Researcher: The target is a PTS sugar transporter from Bacillota, or perhaps one domain of it: MIKLLRVDYRLVHGQVAISWSRHIGADCILVANDEVAKDEMRQSMLRLSKPQGMKLVIKSIEDSVKSIKSGVTDKYKMFIVVNNIQDVERLAKEIPELNYVNLGVLPANENTKALSKAINVTSEDVKTLKKLLAKNIEIDIQQVPTEAITHVDEKLLES

The starting design is a 63-residue minibinder: GLFSFKTEEERKRVFNRLDRITDRLFYRLYEAKKSPSKDKRLIRILFILLFIVAALKSEAQDA

The predicted pose of the binder on its target:
């Protein structure tokens, strides 16, 4: 079963991954990312960040969808991590039980606006987030489990 | 291991410093990958530094 889908541009960052995995009772982390799935060096770095007692699986978005749809992942308490909002949409189109998204960390650049201290989004990200909201997917900003939740709605996206 | 701490406060300070370095390296990696020049040498160096800091954080956590 899917316990959480989180967006974090770092994918798995040691202390944050440990805190979230414990908070949601996860036993498997799925890193869903097309570039990392082809990059052995990045995969090795991510394995160094794996919490003890946790299974770490790295797959492309397409292979992640195939695995979830096949039911082979149903036995796991899955923590899914992606590094961008477009990949959330790619998963949500294919996996109807994805009804909740955690926005963890997205950094600022010259093309972004801040929704919070930790979450910076482009205009294209805003369009995608609006589509997800229209599908009744709940979207919350929370960098760490002890932080207060900021709910994402149309008002926040237009501010 | 690589660390021998006198107090838990000292261990937490070192771990937190390494964690901040990790965050700065991730941000620099993000910038380097989005740059039009895409300096492959810089990207490789940043990955190596991230490996080193991950190992140091693991040692500091277990000390």
């Amino acid at each position: 079963m899917i316990k959480l889908l989180r967006v974090d541009y770092r994918l798995v960052h040691g202390q944050v991954a440990i805190s979230w995995s414990r908070h949601i009772g996860a036993d498997c982390i799925l890193v869903a990312n097309d570039e990392v799935a082809k990059d052995e060096m990045r995969q090795s770095m991510l394995r160094l960040s794996k919490p003890q007692g946790m299974k770490l699986v790295i797959k492309s978005i397409e292979d992640s969808v195939k695995s979830i749809k096949s039911g082979v992942t149903d036995k796991y308490k899955m923590f899914i991590v992606v590094n961008n909002i477009q990949d959330v949409e790619r998963l949500a189109k294919e996996i109807p039980e994805l009804n909740y998204v955690n926005l963890g960390v997205l950094p600022a650049n010259e093309n972004t606006k801040a929704l919070s201290k930790a979450i910076n989004v482009t205009s294209e990200d805003v369009k995608t987030l609006k589509k997800l909201l229209a599908k009744n997917i709940e979207i919350d900003i929370q960098q760490v489990p002890t932080e207060a939740i900021t709910h994402v709605d149309e008002k926040l996206l237009e501010s | 291991g690589l660390f021998s701490f006198k107090t838990e406060e000292e261990r937490k300070r070192v771990f937190n410093r390494l964690d901040r370095i990790t965050d700065r390296l991730f941000y620099r990696l993000y910038e380097a990958k989005k740059s039009p020049s895409k300096d492959k040498r810089l990207i490789r160096i940043l990955f190596i530094l991230l490996f080193i800091v991950a190992a140091l954080k693991s040692e500091a956590q277990d000390a």

Where do they meet?

Modeller: The binder's first helix lies against target Tyr9, Arg10, His13, Gln15 and the loop from Pro107 to Asn109. Its second helix covers a helical patch including target Met41, Arg42, Met45 and Leu48. None of these binders has been made or tested; all structures and outcomes are computed.

Researcher: The first step is K34H, where binder Lys34 only grazes target Asn109. In which direction does it push binding?

Modeller: Sharply upward in the predictions, so this becomes the incumbent, the design that later substitutions build on. His34 also just grazes Asn109, while binder Tyr30 gains packing against target Ala108. That hardly explains so large a gain.

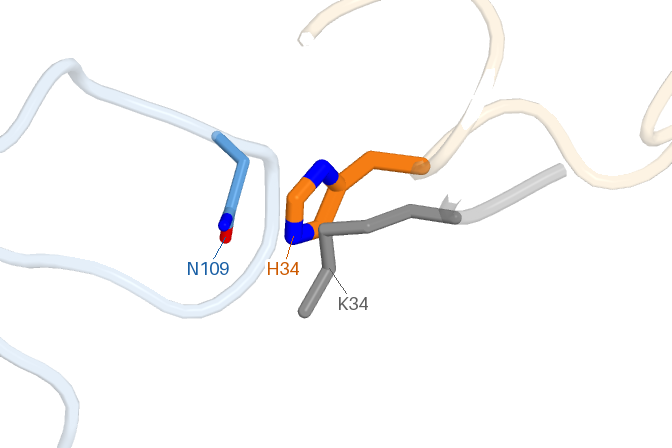
K34H beside target Asn109, with the old side chain gray, the new one orange and target residues blue. Dashes in these pictures mark polar contacts in a single prediction; the text follows the consensus of the predictions, so the two can differ.

Researcher: Binder Thr22 rests against target His13. Would T22Y be worth keeping?

Modeller: Not especially; predicted binding barely changes, and Thr22 stays. Tyrosine also rests on His13, while binder Phe26 loses its contact there, so the ring may simply redistribute packing.

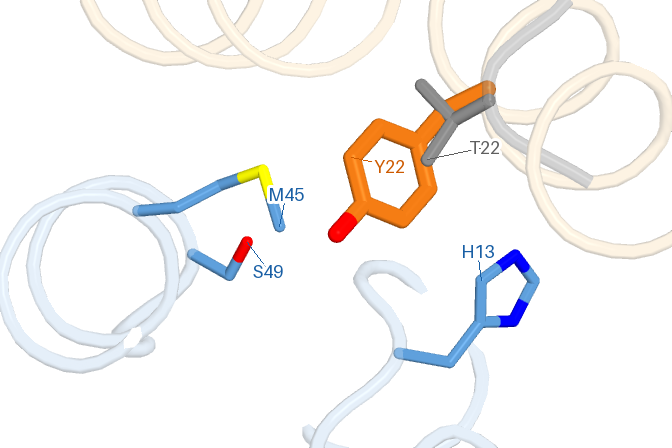
T22Y with target His13, Met45 and Ser49.

Researcher: Binder Lys33 sits near the like charge of target Arg42, and binder Ala55 brushes target Leu48. How's binding affected by K33Y/A55W?

Modeller: Very negatively, as computed, so neither is kept. The variant has no reliable modelled placement, leaving no contacts to explain the loss or single out either substitution.

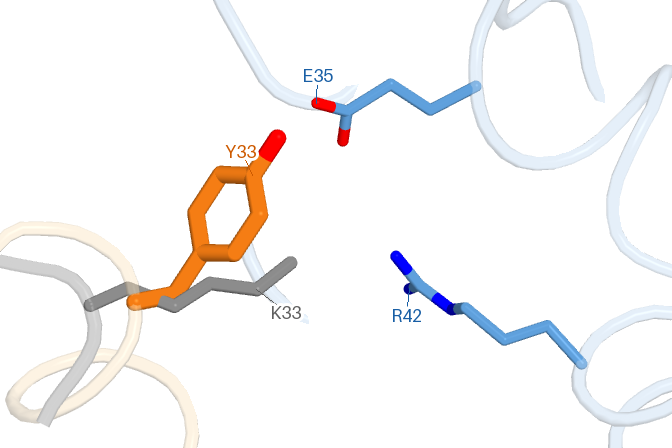
K33Y, overlaid on the earlier design's pose, with target Glu35 and Arg42.

Researcher: Binder Asp19 touches target Gly14, and binder Phe51 covers target Met41, Ser44, Met45 and Leu48. Which way does D19E/F51W push binding?

Modeller: Nowhere much in the predictions; the incumbent stands. Glu19 hydrogen-bonds to the backbone of target Gln15. Trp51 gives up Leu48 but hydrogen-bonds to Ser44, so gains and losses may cancel.

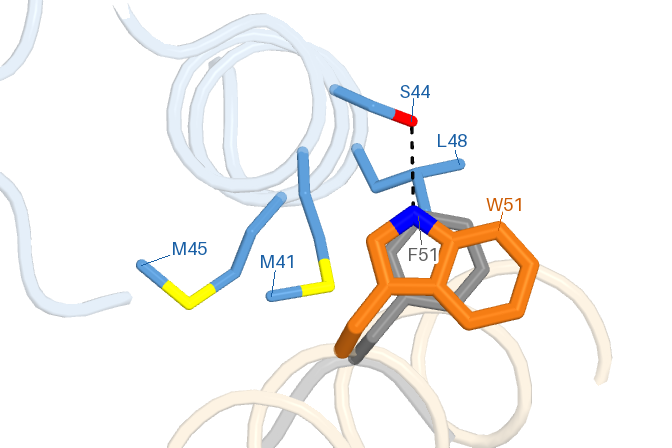
F51W with target Met41, Ser44, Met45 and Leu48.

Researcher: Would D19T, replacing that same aspartate against target Gly14, be worth adopting?

Modeller: No, predicted binding declines. Thr19 scarcely reaches target His13 and Gly14, and several packing contacts elsewhere disappear. Since glutamate seems tolerated, losing the negative charge may be the cost.

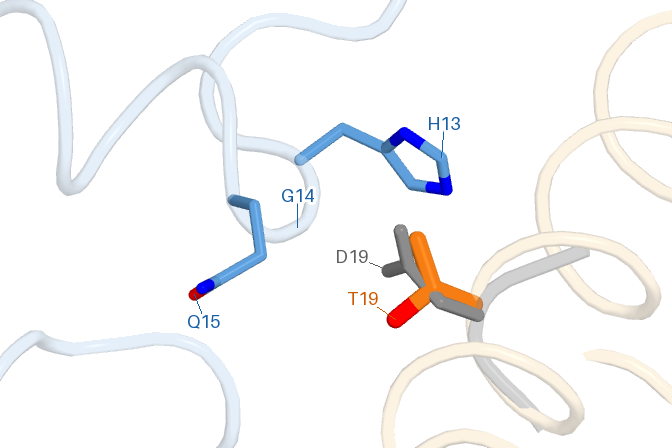
D19T with target His13, Gly14 and Gln15.

Researcher: Binder Phe47 lies against target Met41 and Arg42. How's binding affected by F47R?

Modeller: Positively, by prediction, and Arg47 joins His34 in the incumbent. It keeps the Met41 packing and forms a salt bridge with target Asp39. Arginine probably suits this spot because its hydrocarbon stem can meet methionine while its charged tip reaches the acid. Binder Lys33 also no longer sits close to Arg42.

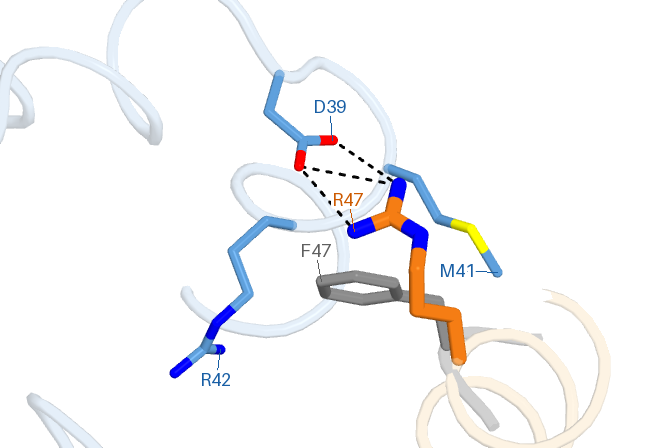
F47R with target Asp39, Met41 and Arg42.

Researcher: Binder Phe26 nestles among target Tyr9, Arg10, His13, Arg42 and Met45, while binder Lys57 skims target His13 and Gly14. Where does F26K/K57M send binding?

Modeller: Downward in the predictions, so the pair is dropped. Lys26 packs only against Arg10, adding a hydrogen bond to the backbone of target Val12, and Met57 skims Gly14. Losing the ring's broad packing is the likely cause, though the substitutions aren't separated here.

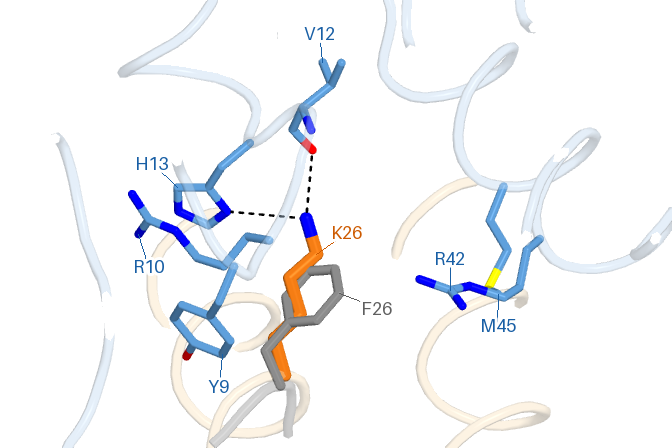
F26K with target Tyr9, Arg10, Val12, His13, Arg42 and Met45.

Researcher: Binder Asp23 forms a salt bridge with target Arg10 and touches His13; binder Leu50 rests on target Met45. Would D23Y/L50I be worth keeping?

Modeller: No, predicted binding falls steeply, and no dependable bound arrangement emerges. Tyrosine cannot supply the salt bridge, but isoleucine's different branching could also hurt.

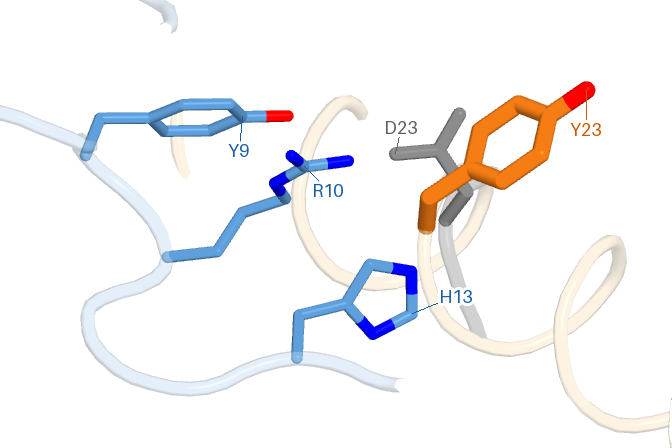
D23Y, overlaid on the earlier design's pose, with target Tyr9, Arg10 and His13.

Researcher: How's binding affected by L50E/K57R, replacing that leucine on target Met45 and the lysine near target His13 and Gly14?

Modeller: The computed effect is strongly negative, so the incumbent stays. Glu50 still touches Met45 and forms a salt bridge with target Arg42, and Arg57 hydrogen-bonds to target Ser49. However, the binder's first helix loses contacts with target His13 and Tyr9. Putting a charge against methionine may cost more than the new bonds repay, though neither substitution is isolated.

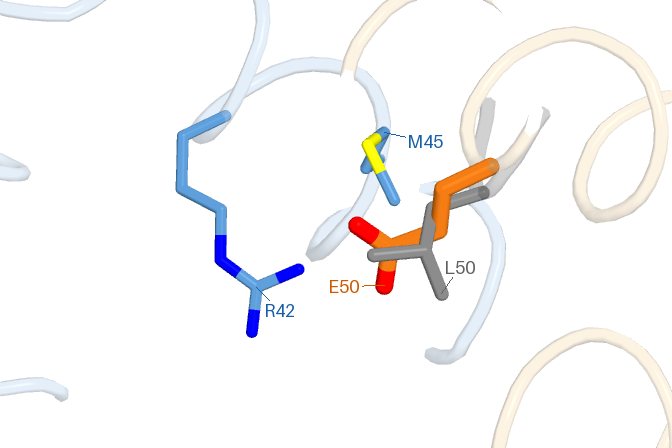
L50E with target Arg42 and Met45.

Researcher: In this incumbent, Asp19 only brushes target His13, Gly14 and Gln15. In which direction does D19Q push binding?

Modeller: Downward, as modelled; Asp19 remains. Gln19 packs against His13 and hydrogen-bonds to it, while binder Thr22 and Phe26 lose their packing there. Glutamine, like threonine, is uncharged, again suggesting a preference for an acid.

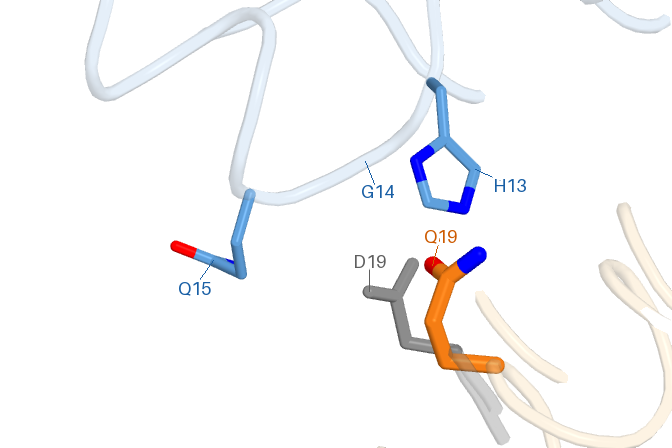
D19Q with target His13, Gly14 and Gln15.

Researcher: Would T22K, replacing the threonine against target His13, be worth adopting?

Modeller: No, binding is expected to weaken. Lys22 leaves His13 to hydrogen-bond with target Ser49, and binder Phe51 loses target Leu48. Threonine and tyrosine both rest on His13 without a charge, so a cation may fit poorly here.

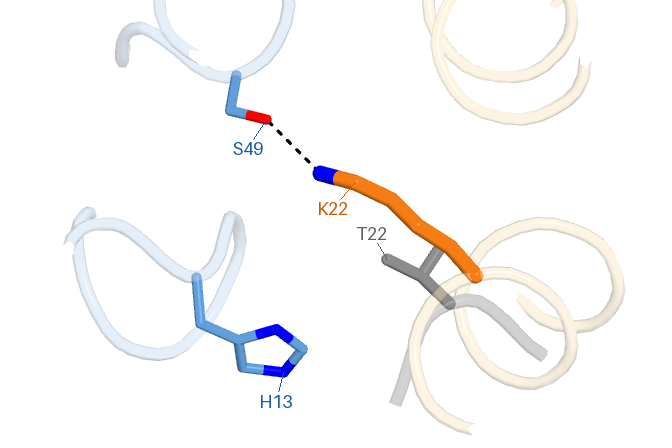
T22K with target His13 and Ser49.

Researcher: Binder Ala55 hardly reaches target Leu48. How's binding affected by A55W alone?

Modeller: It isn't, really, in the predictions, so alanine stays. Tryptophan hardly reaches Leu48 either. This points to K33Y, or the combination, as the trouble in K33Y/A55W, although the incumbent has since changed.

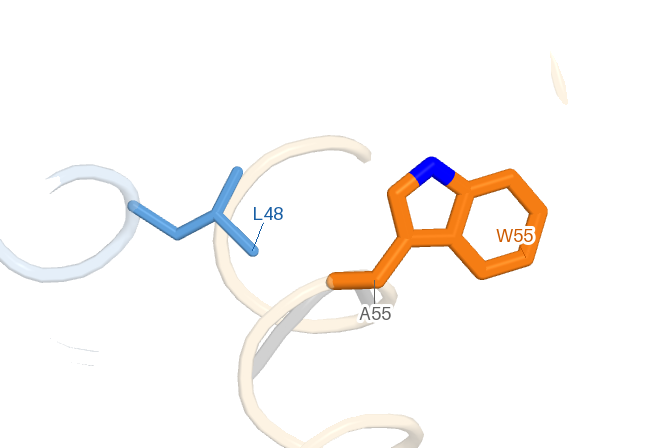
A55W with target Leu48.

Researcher: Binder Ser58 sits against target Leu48. Which way does S58F push binding?

Modeller: Nowhere; predicted binding stays about level and the incumbent holds. Phe58 meets the same leucine and finds no new partner, so bulk alone seems to add little.

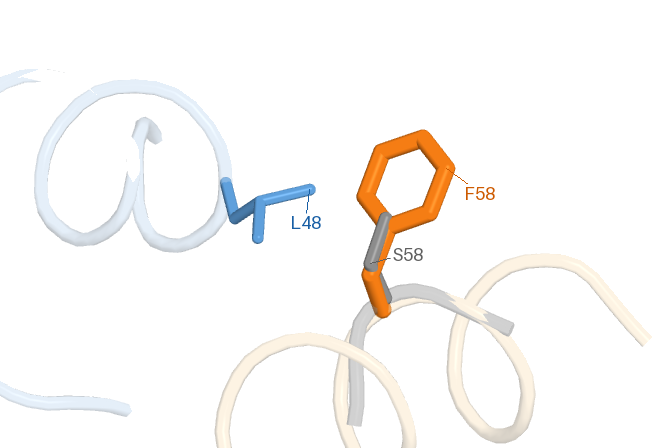
S58F with target Leu48.

Researcher: K57M/S58R replaces that serine along with the lysine skimming target His13 and Gly14. Would it be worth keeping?

Modeller: Yes, predicted binding improves, and both enter the incumbent. Arg58 packs against target Leu48 and hydrogen-bonds to the backbones of target Leu48 and Lys50, while Met57 merely grazes Gly14. Arginine suits the exposed carbonyls at a helix end, but removing Lys57's charge could also help, so the credit belongs to the pair.

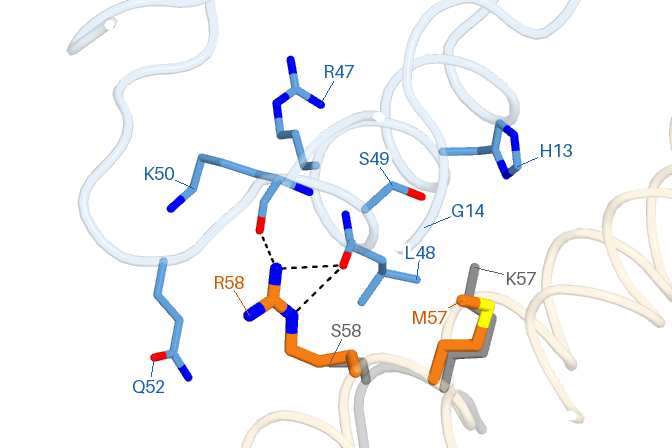
K57M/S58R with target His13, Gly14, Leu48, Lys50 and nearby residues.

Researcher: Binder Asn16 has only glancing contact with target Gln15. How's binding affected by N16E?

Modeller: Hardly at all, as computed, and it isn't carried forward. Glu16 has no steady partner on the target, which probably explains the indifference.

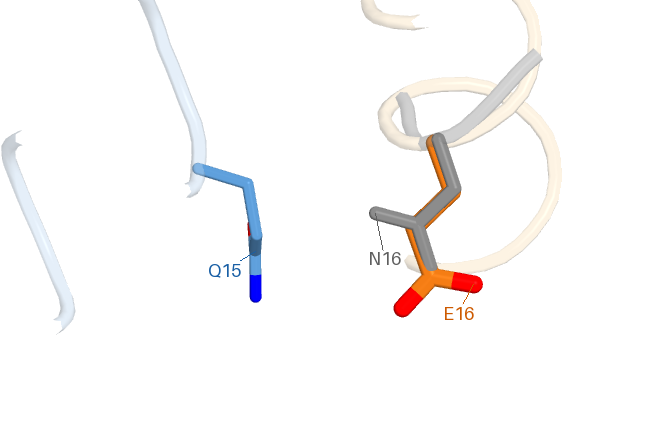
N16E with target Gln15.

Researcher: Binder Phe51 still covers target Met41, Ser44, Met45 and Leu48. In which direction does F51I push binding?

Modeller: Predicted binding stays roughly put, so Phe51 remains. Ile51 holds only the methionines, and binder Arg58 shifts its hydrogen bonding to the backbone of target Arg47. Phenylalanine, tryptophan and isoleucine all cover both methionines, which may be what matters.

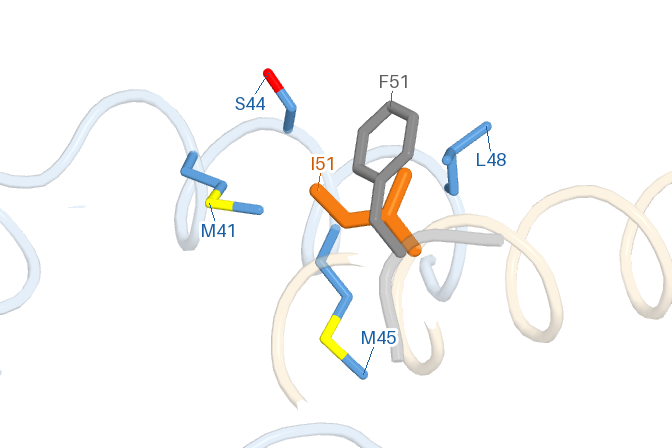
F51I with target Met41, Ser44, Met45 and Leu48.

Researcher: Which design comes out best overall?

Modeller: The one carrying K34H/F47R/K57M/S58R, with a confidently modelled interface and far better predicted binding than the start: GLFSFKTEEERKRVFNRLDRITDRLFYRLYEAKHSPSKDKRLIRILRILLFIVAALMREAQDA

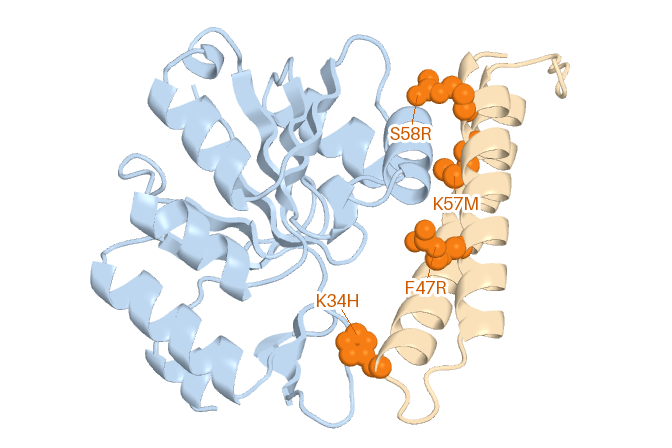
The final complex, with the target pale blue, the binder pale orange and side chains that differ from the start as orange spheres.

Researcher: So what does this target want from a binder?

Modeller: On the binder's first helix, the predictions favor acids at 19 and 23, beside target His13 and Arg10, and an uncharged residue at 22. Aromatic Phe26 packs among target Tyr9, Arg10, His13 and Arg42. Binder Tyr27 and Tyr30 span target Tyr9 and the Pro107 loop, though neither is varied. His34 is strongly favored over lysine, for unclear reasons.

On the second helix, they favor hydrophobic side chains at 50 and 51 over the target's methionines, flanked by arginines: Arg47 reaching target Asp39, and Arg58, together with Met57, with the arginine reaching the backbone around target Leu48.

They disfavor threonine or glutamine at 19 and lysine at 22. On the weaker evidence of paired substitutions, they also warn against lysine at 26, glutamate at 50 and tyrosine at 23 or 33. Aromatic bulk at 22, 55 or 58 brings little, and a new hydrogen bond or salt bridge need not improve predicted binding when existing packing is lost.